A glutamate on one strand of the target, ribonuclease VapC from a Planctomycetaceae bacterium, forms a salt bridge with the nanobody that serves as the starting binder. Every structure and outcome here is a model's prediction, and none comes from an experiment.

Target sequence: MKNVYVLDASVALKAQLAEAGSEQARKLVADFLNGEIELIAPSTILVEIGHALTRAERRGIIPVGDSERLYKGFLRTSPRIIDFSQLLFRAITLSSETRIGVYDCLYVALEEREECELMTADERLVNTMAGKFDRIVVLEQK

Starting nanobody: DVQLQASGGGSVQAGGSLRLSCVASQNIDITGATGWYRQVPGSQRERVALIIGTTTYYAGSVEGRFTISRDNAKNSIYLQMNNLKPEDSAVYYCRAYKGKVYWGQGTQVTVSS

Predicted starting complex, target first:
């Protein structure tokens, strides 16, 4: 039996960068690649990572031309992708109730449906969902 | 279904060590993120150390000083805390996942300067 986790875009992005929490994010991805755990994510993660990498490039955080290279790195280590449309109505309800954006609520909807834990680097998500969803785990700490 | 019993807290001077234990009422070796959180009054619980799969993860503030371990035969999770600092003072809670999240009752750690 495998431990299944929902992988948040924040953790997936850190696995491609050199910043606080990147080593822990890479450890998690390595466990997935070794078959110790399974990682799943809504299909919107594919756009979110591309958006975040190109924004980092425009802001000088990564070198010009590195967005595509790092995105290929993400694709080689990509979690199993779940069609976001299956999650959308539940994510909209969660977003209305919690005032968290629907993109983040897709991850929460997925972990709720699959009865597994969500790995995130976004402490705000965990704090806002506290008391309602306790399956959200902050991977990165400062 | 799962009960977690935390113990091992106490008062210690800065630089000292403590070892926390958490005993589960049933097998937790197949679960998700398992480990320790801590909380000071007025703040949210924060992650201290977790075991995910076979890999350990630590808060940056405790890395190199704390060591998490698990003994599956005893259904137990441990936290060895060395070189304790006053800012480590908190109630420490063990956490396990088996279909849902379970929390221990907490054990107080107080580090005086």

Numbering runs sequentially along each chain, with no antibody scheme. The glutamate is the target's Glu117, paired with the binder's Arg95 in CDR3, while the binder's Tyr97 and Val101 lie against the target's loop around Arg135. CDR2 covers the target's helical stretch from Gln24 to Asp31 and reaches its Tyr5 and Met119. Each design is compared with the parent sequence, meaning the best one so far.

After Y57R, the binder is predicted to bind far more loosely. In CDR2, Tyr57 rests against the target's Gln24, Lys27, Leu28 and Leu139 and hydrogen-bonds to the backbone of Leu28. With arginine, the model cannot place the binder reliably. Trading a flat ring for a flexible, positive side chain probably suits neither the leucines nor the nearby lysine. The parent sequence stays.

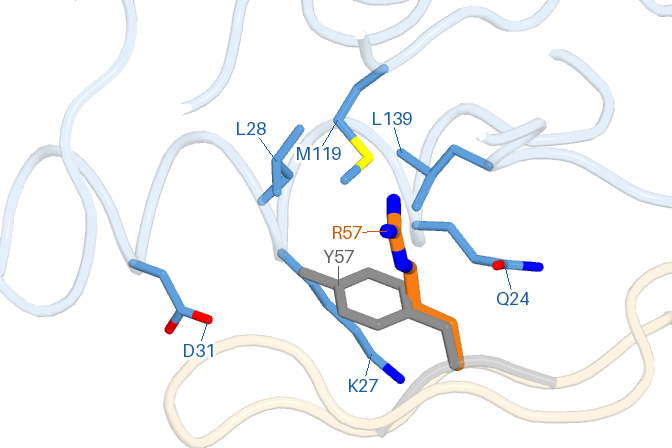
Y57R laid onto the earlier pose near the target's Gln24, Lys27, Leu28 and Leu139, with the old side chain gray, the new one orange and target residues blue. In every panel, a dashed line is a polar contact in that particular model; the discussion ignores those that don't recur across predictions.

The Y97F variant is predicted to bind more tightly than the parent sequence. In CDR3, Tyr97 lies against the target's Glu117 and Arg135 and hydrogen-bonds to the backbone of Glu115. Phenylalanine gives up that bond, keeps the packing and adds the target's Cys116. The binder's Ile30 also gains a backbone hydrogen bond to the target's Asn3. The ring seems to matter more than the hydroxyl, perhaps because it covers the nonpolar stems of the charged side chains. Y97F is carried forward.

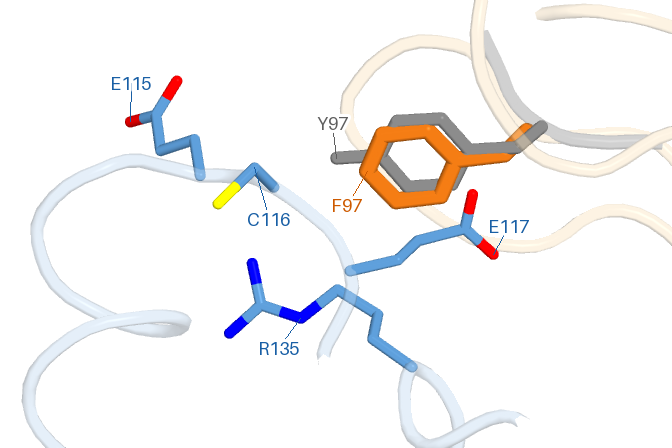
Y97F beside the target's Glu115, Cys116, Glu117 and Arg135.

With I30S/F97Y/K98R in place, the binder is expected to bind much worse. In the parent sequence, Ile30 of CDR1 bonds to the target's Asn3 through its backbone, Phe97 covers the target's Cys116, Glu117 and Arg135, and Lys98 has no lasting contact. The variant has no dependable docked position. Tyr97 is compatible with docking in the starting binder, so the other swaps or the combination may be responsible. None is kept.

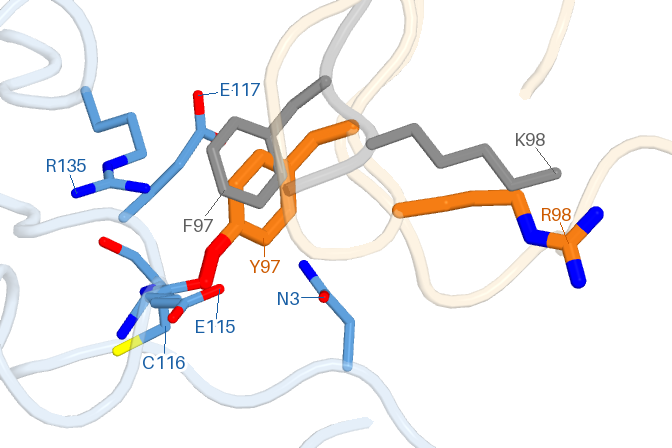
F97Y and K98R with the target's Glu115, Cys116, Glu117 and Arg135.

After A33E/T54Q/Y58S, predicted binding is far weaker, and the binder's placement becomes uncertain. Beforehand, its Ala33 and Tyr58 make backbone hydrogen bonds to the target's Glu117 and Gln24 respectively, and its Thr54 only grazes the target's Asp31 and Glu36. A new glutamate next to Glu117 could bring charge repulsion, but that swap is not tested alone. The parent sequence is unchanged.

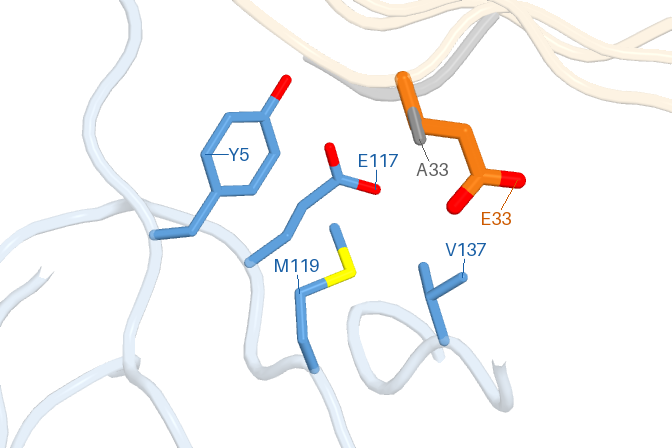
A33E laid onto the earlier pose near the target's Tyr5, Glu117, Met119 and Val137.

The G53A variant is expected to bind more tightly than the parent sequence. Gly53 in CDR2 only brushes the target's Tyr5 and Ile37, and alanine is similarly light against the target's Asp31, Glu36 and Ile37. The firmer changes are next door: the binder's Ile52 now meets the target's Leu28, and its Thr56 makes a backbone hydrogen bond to the target's Lys27. The methyl group may steady the loop in a shape that fits the helix. G53A joins the parent sequence.

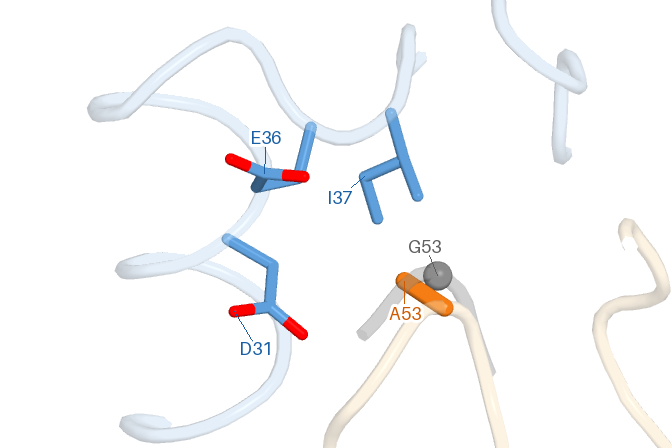
G53A near the target's Asp31, Glu36 and Ile37.

With F97L in place, the binder is predicted to bind much worse. Leucine still touches the target's Glu117 and Arg135 but loses Cys116. The binder's Ala33 moves its backbone bond from the target's Glu117 to Tyr5, its Thr56 lets go of Lys27, and its Arg47 gains a bond to the backbone of the target's Val138. Being hydrophobic is apparently not enough at position 97, where a flat ring may fit better than a branched chain. Phe97 stays.

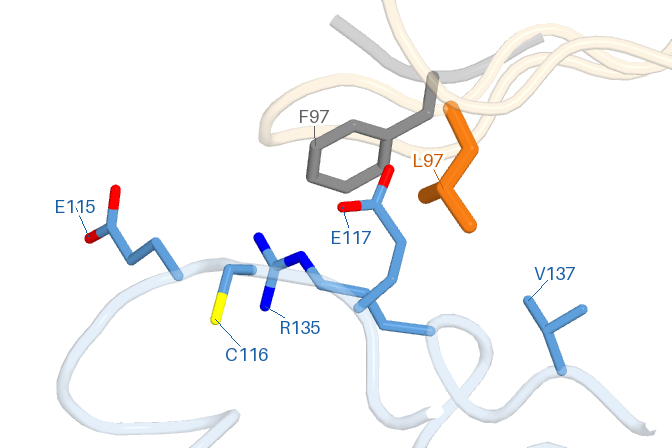
F97L among the target's Glu115, Cys116, Glu117, Arg135 and Val137.

After I30V/T31N/T34S, the binder is expected to bind far more loosely, and no convincing complex emerges. These CDR1 positions contribute little directly: Ile30 has its backbone bond to the target's Asn3, Thr31 skims the target's Asn3 and Tyr5, and Thr34 has no consistent partner. The contacts do not explain so large a loss, though a change in loop shape could. The swaps are dropped together.

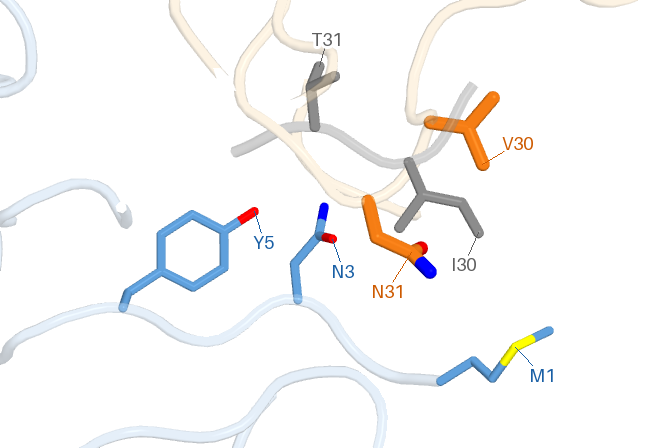
T31N and I30V laid onto the earlier pose near the target's Met1, Asn3 and Tyr5.

The T31M/Y57W/Y58L variant is computed to bind more tightly than the parent sequence. The binder's Met31 makes a backbone hydrogen bond to the target's Asn3, which threonine only skimmed. Trp57 keeps the target's Gln24 and Leu139 and adds Ala25, giving up Lys27 and the bond to Leu28. Leu58 loses the backbone bond that tyrosine made to Gln24 and finds no stable replacement.

The surroundings adjust as well. The binder's Ala53 and Thr54 engage the target's Asp31, its Thr55 and Thr56 lose their hydrogen bonds to Asp31 and Lys27, and its Arg47 exchanges a bond to Gln24 for one to the backbone of Val138. A broader ring may suit the surface between the helix and Leu139, but no swap can be credited separately. All three are carried forward.

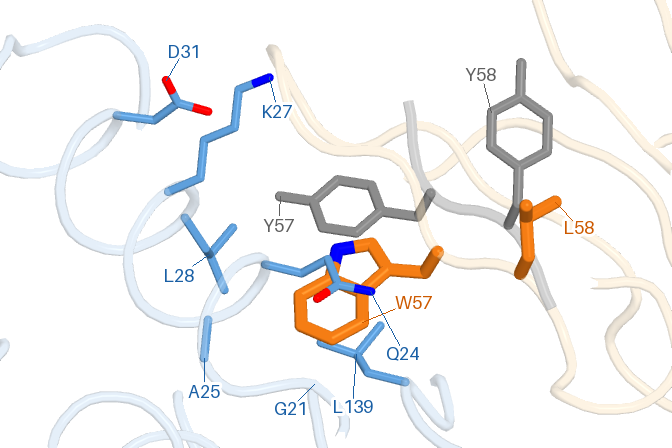
Y57W and Y58L by the target's Gln24, Ala25, Lys27, Leu28 and Leu139.

With G32S in place, the binder is modelled as binding much worse. Serine at this CDR1 position makes the same faint contact as glycine with the target's Asn3, Tyr5 and Glu117. Elsewhere, the binder's Ile30 loses its bond to Asn3, and its Ile52 and Thr55 lose the target's Leu28 and Lys27 respectively. Glycine may allow a backbone shape or close approach that serine disturbs. The parent sequence keeps Gly32.

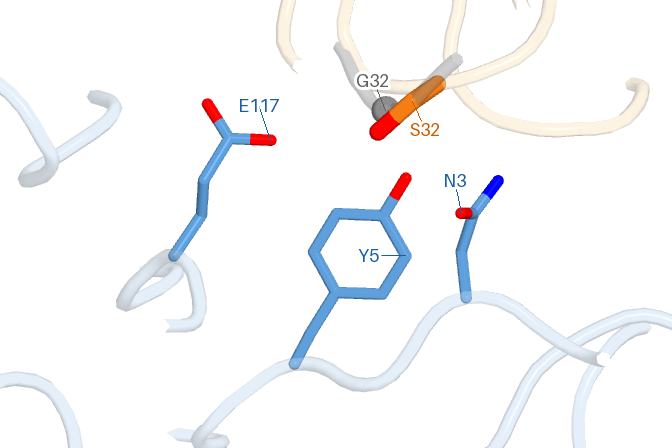
G32S near the target's Asn3, Tyr5 and Glu117.

After T55L, the binder is predicted to bind more loosely. Thr55 in CDR2 sits against the target's Lys27 and Leu28, whereas leucine touches Gln24, Lys27 and Leu139. The binder's Trp57 leaves the target's Ala25, meeting Gln141 and bonding to the backbone of Leu139. Its Ile52 loses the target's Leu28, and its Arg47 loses the bond to Val138. The larger side chain seems to nudge CDR2 out of its fit on the helix. Thr55 is retained.

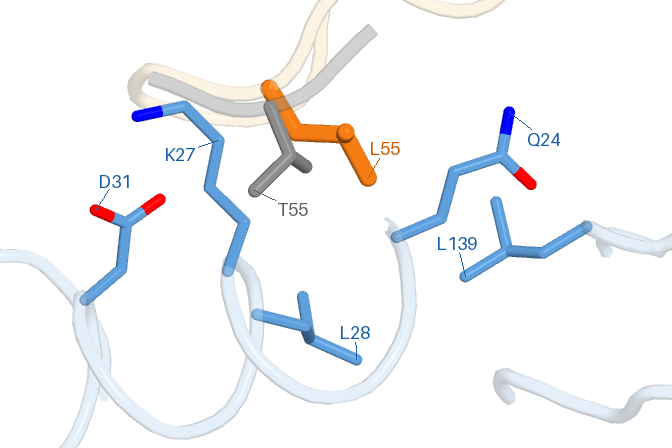
T55L beside the target's Gln24, Lys27, Leu28, Asp31 and Leu139.

The A53W variant is predicted to bind far less tightly than the parent sequence. The binder's Ala53 now lies directly against the target's Asp31, and with tryptophan the model finds no trustworthy arrangement. A position that accepts a methyl group probably lacks room for a double ring. The swap is discarded.

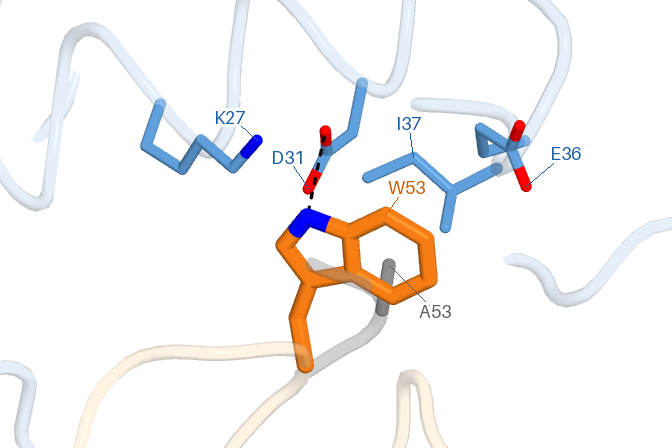
A53W near the target's Lys27, Asp31, Glu36 and Ile37.

With T54F in place, expected binding is much worse, and the docking is unresolved. The binder's Thr54 rests against the target's Asp31 and hydrogen-bonds to it through both backbone and side chain. Phenylalanine removes the hydroxyl and sets a bulky nonpolar ring beside a carboxylate, a likely mismatch in both size and polarity. Thr54 stays.

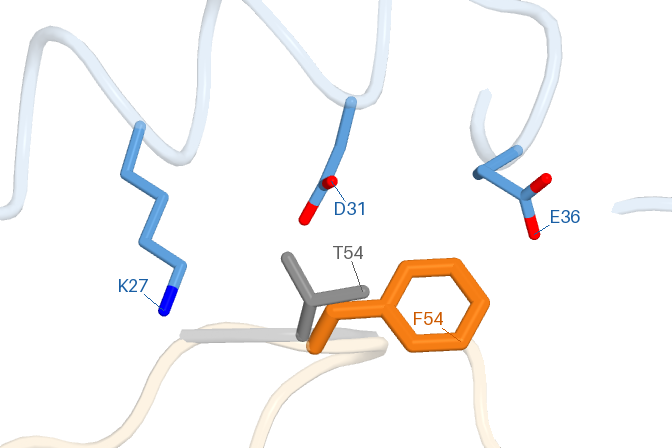
T54F laid onto the earlier pose near the target's Lys27, Asp31 and Glu36.

After V101I, the binder is computed to bind far more loosely. Val101 in CDR3 nestles against the target's Asp134 and Arg135. In the variant the whole binder shifts, leaving isoleucine in only glancing contact with the target's Glu38. The original spot may be too snug for an extra carbon, although the contacts alone do not account for such a move. The parent sequence stands.

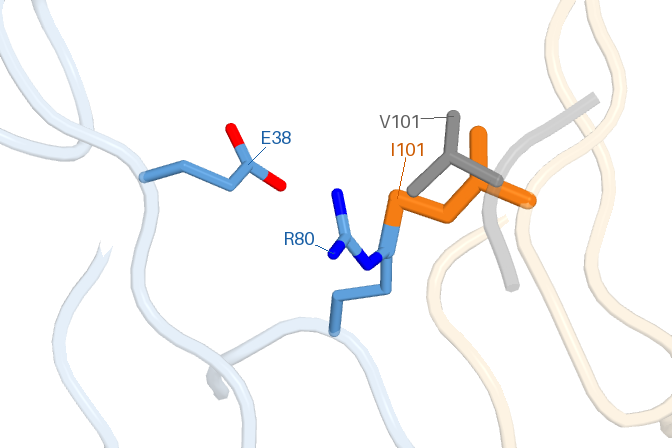
V101I near the target's Glu38 and Arg80, with the old binder laid onto the new pose.

The L50E variant is modelled as binding far less tightly than the parent sequence. Leu50 in CDR2 lightly touches the target's Val137 and Val138, and glutamate keeps only a trace of contact with Val137. The binder's Thr55 loses the target's Lys27 and Leu28, and its Trp57 loses Ala25. A charge beside these valines is probably costly to bury and may unsettle CDR2. The swap is not kept.

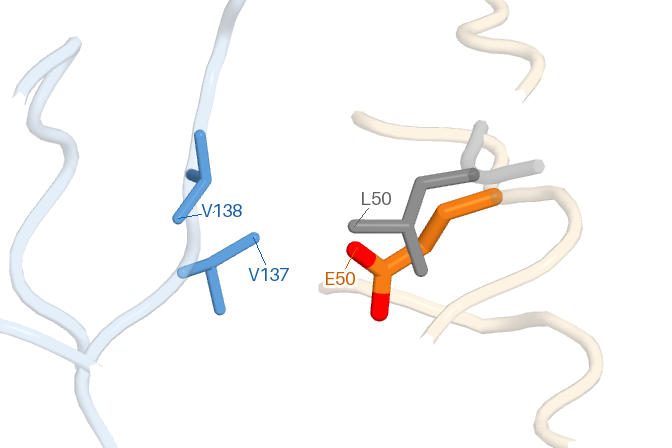
L50E next to the target's Val137 and Val138.

With F97D in place, the binder is predicted to bind much worse, and its position on the target is unclear. Aspartate removes the ring that covers the target's Cys116, Glu117 and Arg135. It might pair with Arg135, but it also brings negative charge close to Glu115 and Glu117, which, along with the lost packing, likely outweighs any benefit. Phe97 remains.

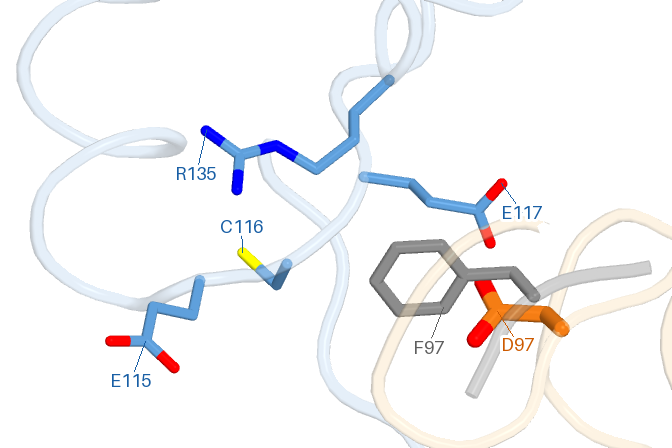
F97D laid onto the earlier pose by the target's Glu115, Cys116, Glu117 and Arg135.

The best design overall carries T31M/G53A/Y57W/Y58L/Y97F. It is predicted to bind far better than the starting nanobody, with a confidently modelled interface.

Final sequence: DVQLQASGGGSVQAGGSLRLSCVASQNIDIMGATGWYRQVPGSQRERVALIIATTTWLAGSVEGRFTISRDNAKNSIYLQMNNLKPEDSAVYYCRAFKGKVYWGQGTQVTVSS

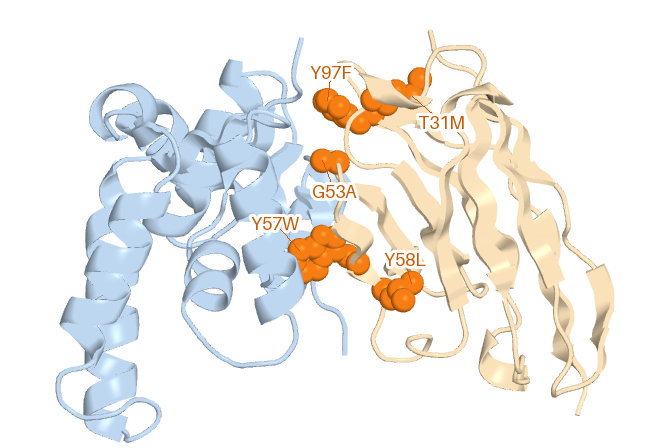
The whole final complex, with the target pale blue, the binder pale orange and side chains that differ from the start as orange spheres.

Against this target, the predictions favor aromatic rings at binder positions 97 and 57. Phenylalanine does best of those tried at 97, over the target's Cys116, Glu117 and Arg135. Position 57 takes tyrosine or tryptophan against the target's Gln24 and Leu139, with tryptophan tested only alongside Met31 and Leu58. The binder's Arg95 salt bridge to Glu117, its Ile52 packing against Tyr5, Leu28, Met119 and Leu139, and its Arg47 bonds to the target's C-terminal stretch also carry the modelled interface, though none of these residues is varied.

Around them, the predictions favor compact binder side chains: alanine at 53 and a hydrogen-bonding threonine at 54 against the target's Asp31, threonine at 55 on the helix, valine at 101 by the target's Asp134 and Arg135, and glycine at 32 in CDR1, whose neighbors bond to the target through their backbone. They count against extra bulk at those positions, against leucine in place of the ring at 97, and against glutamate at 50, arginine at 57 or aspartate at 97.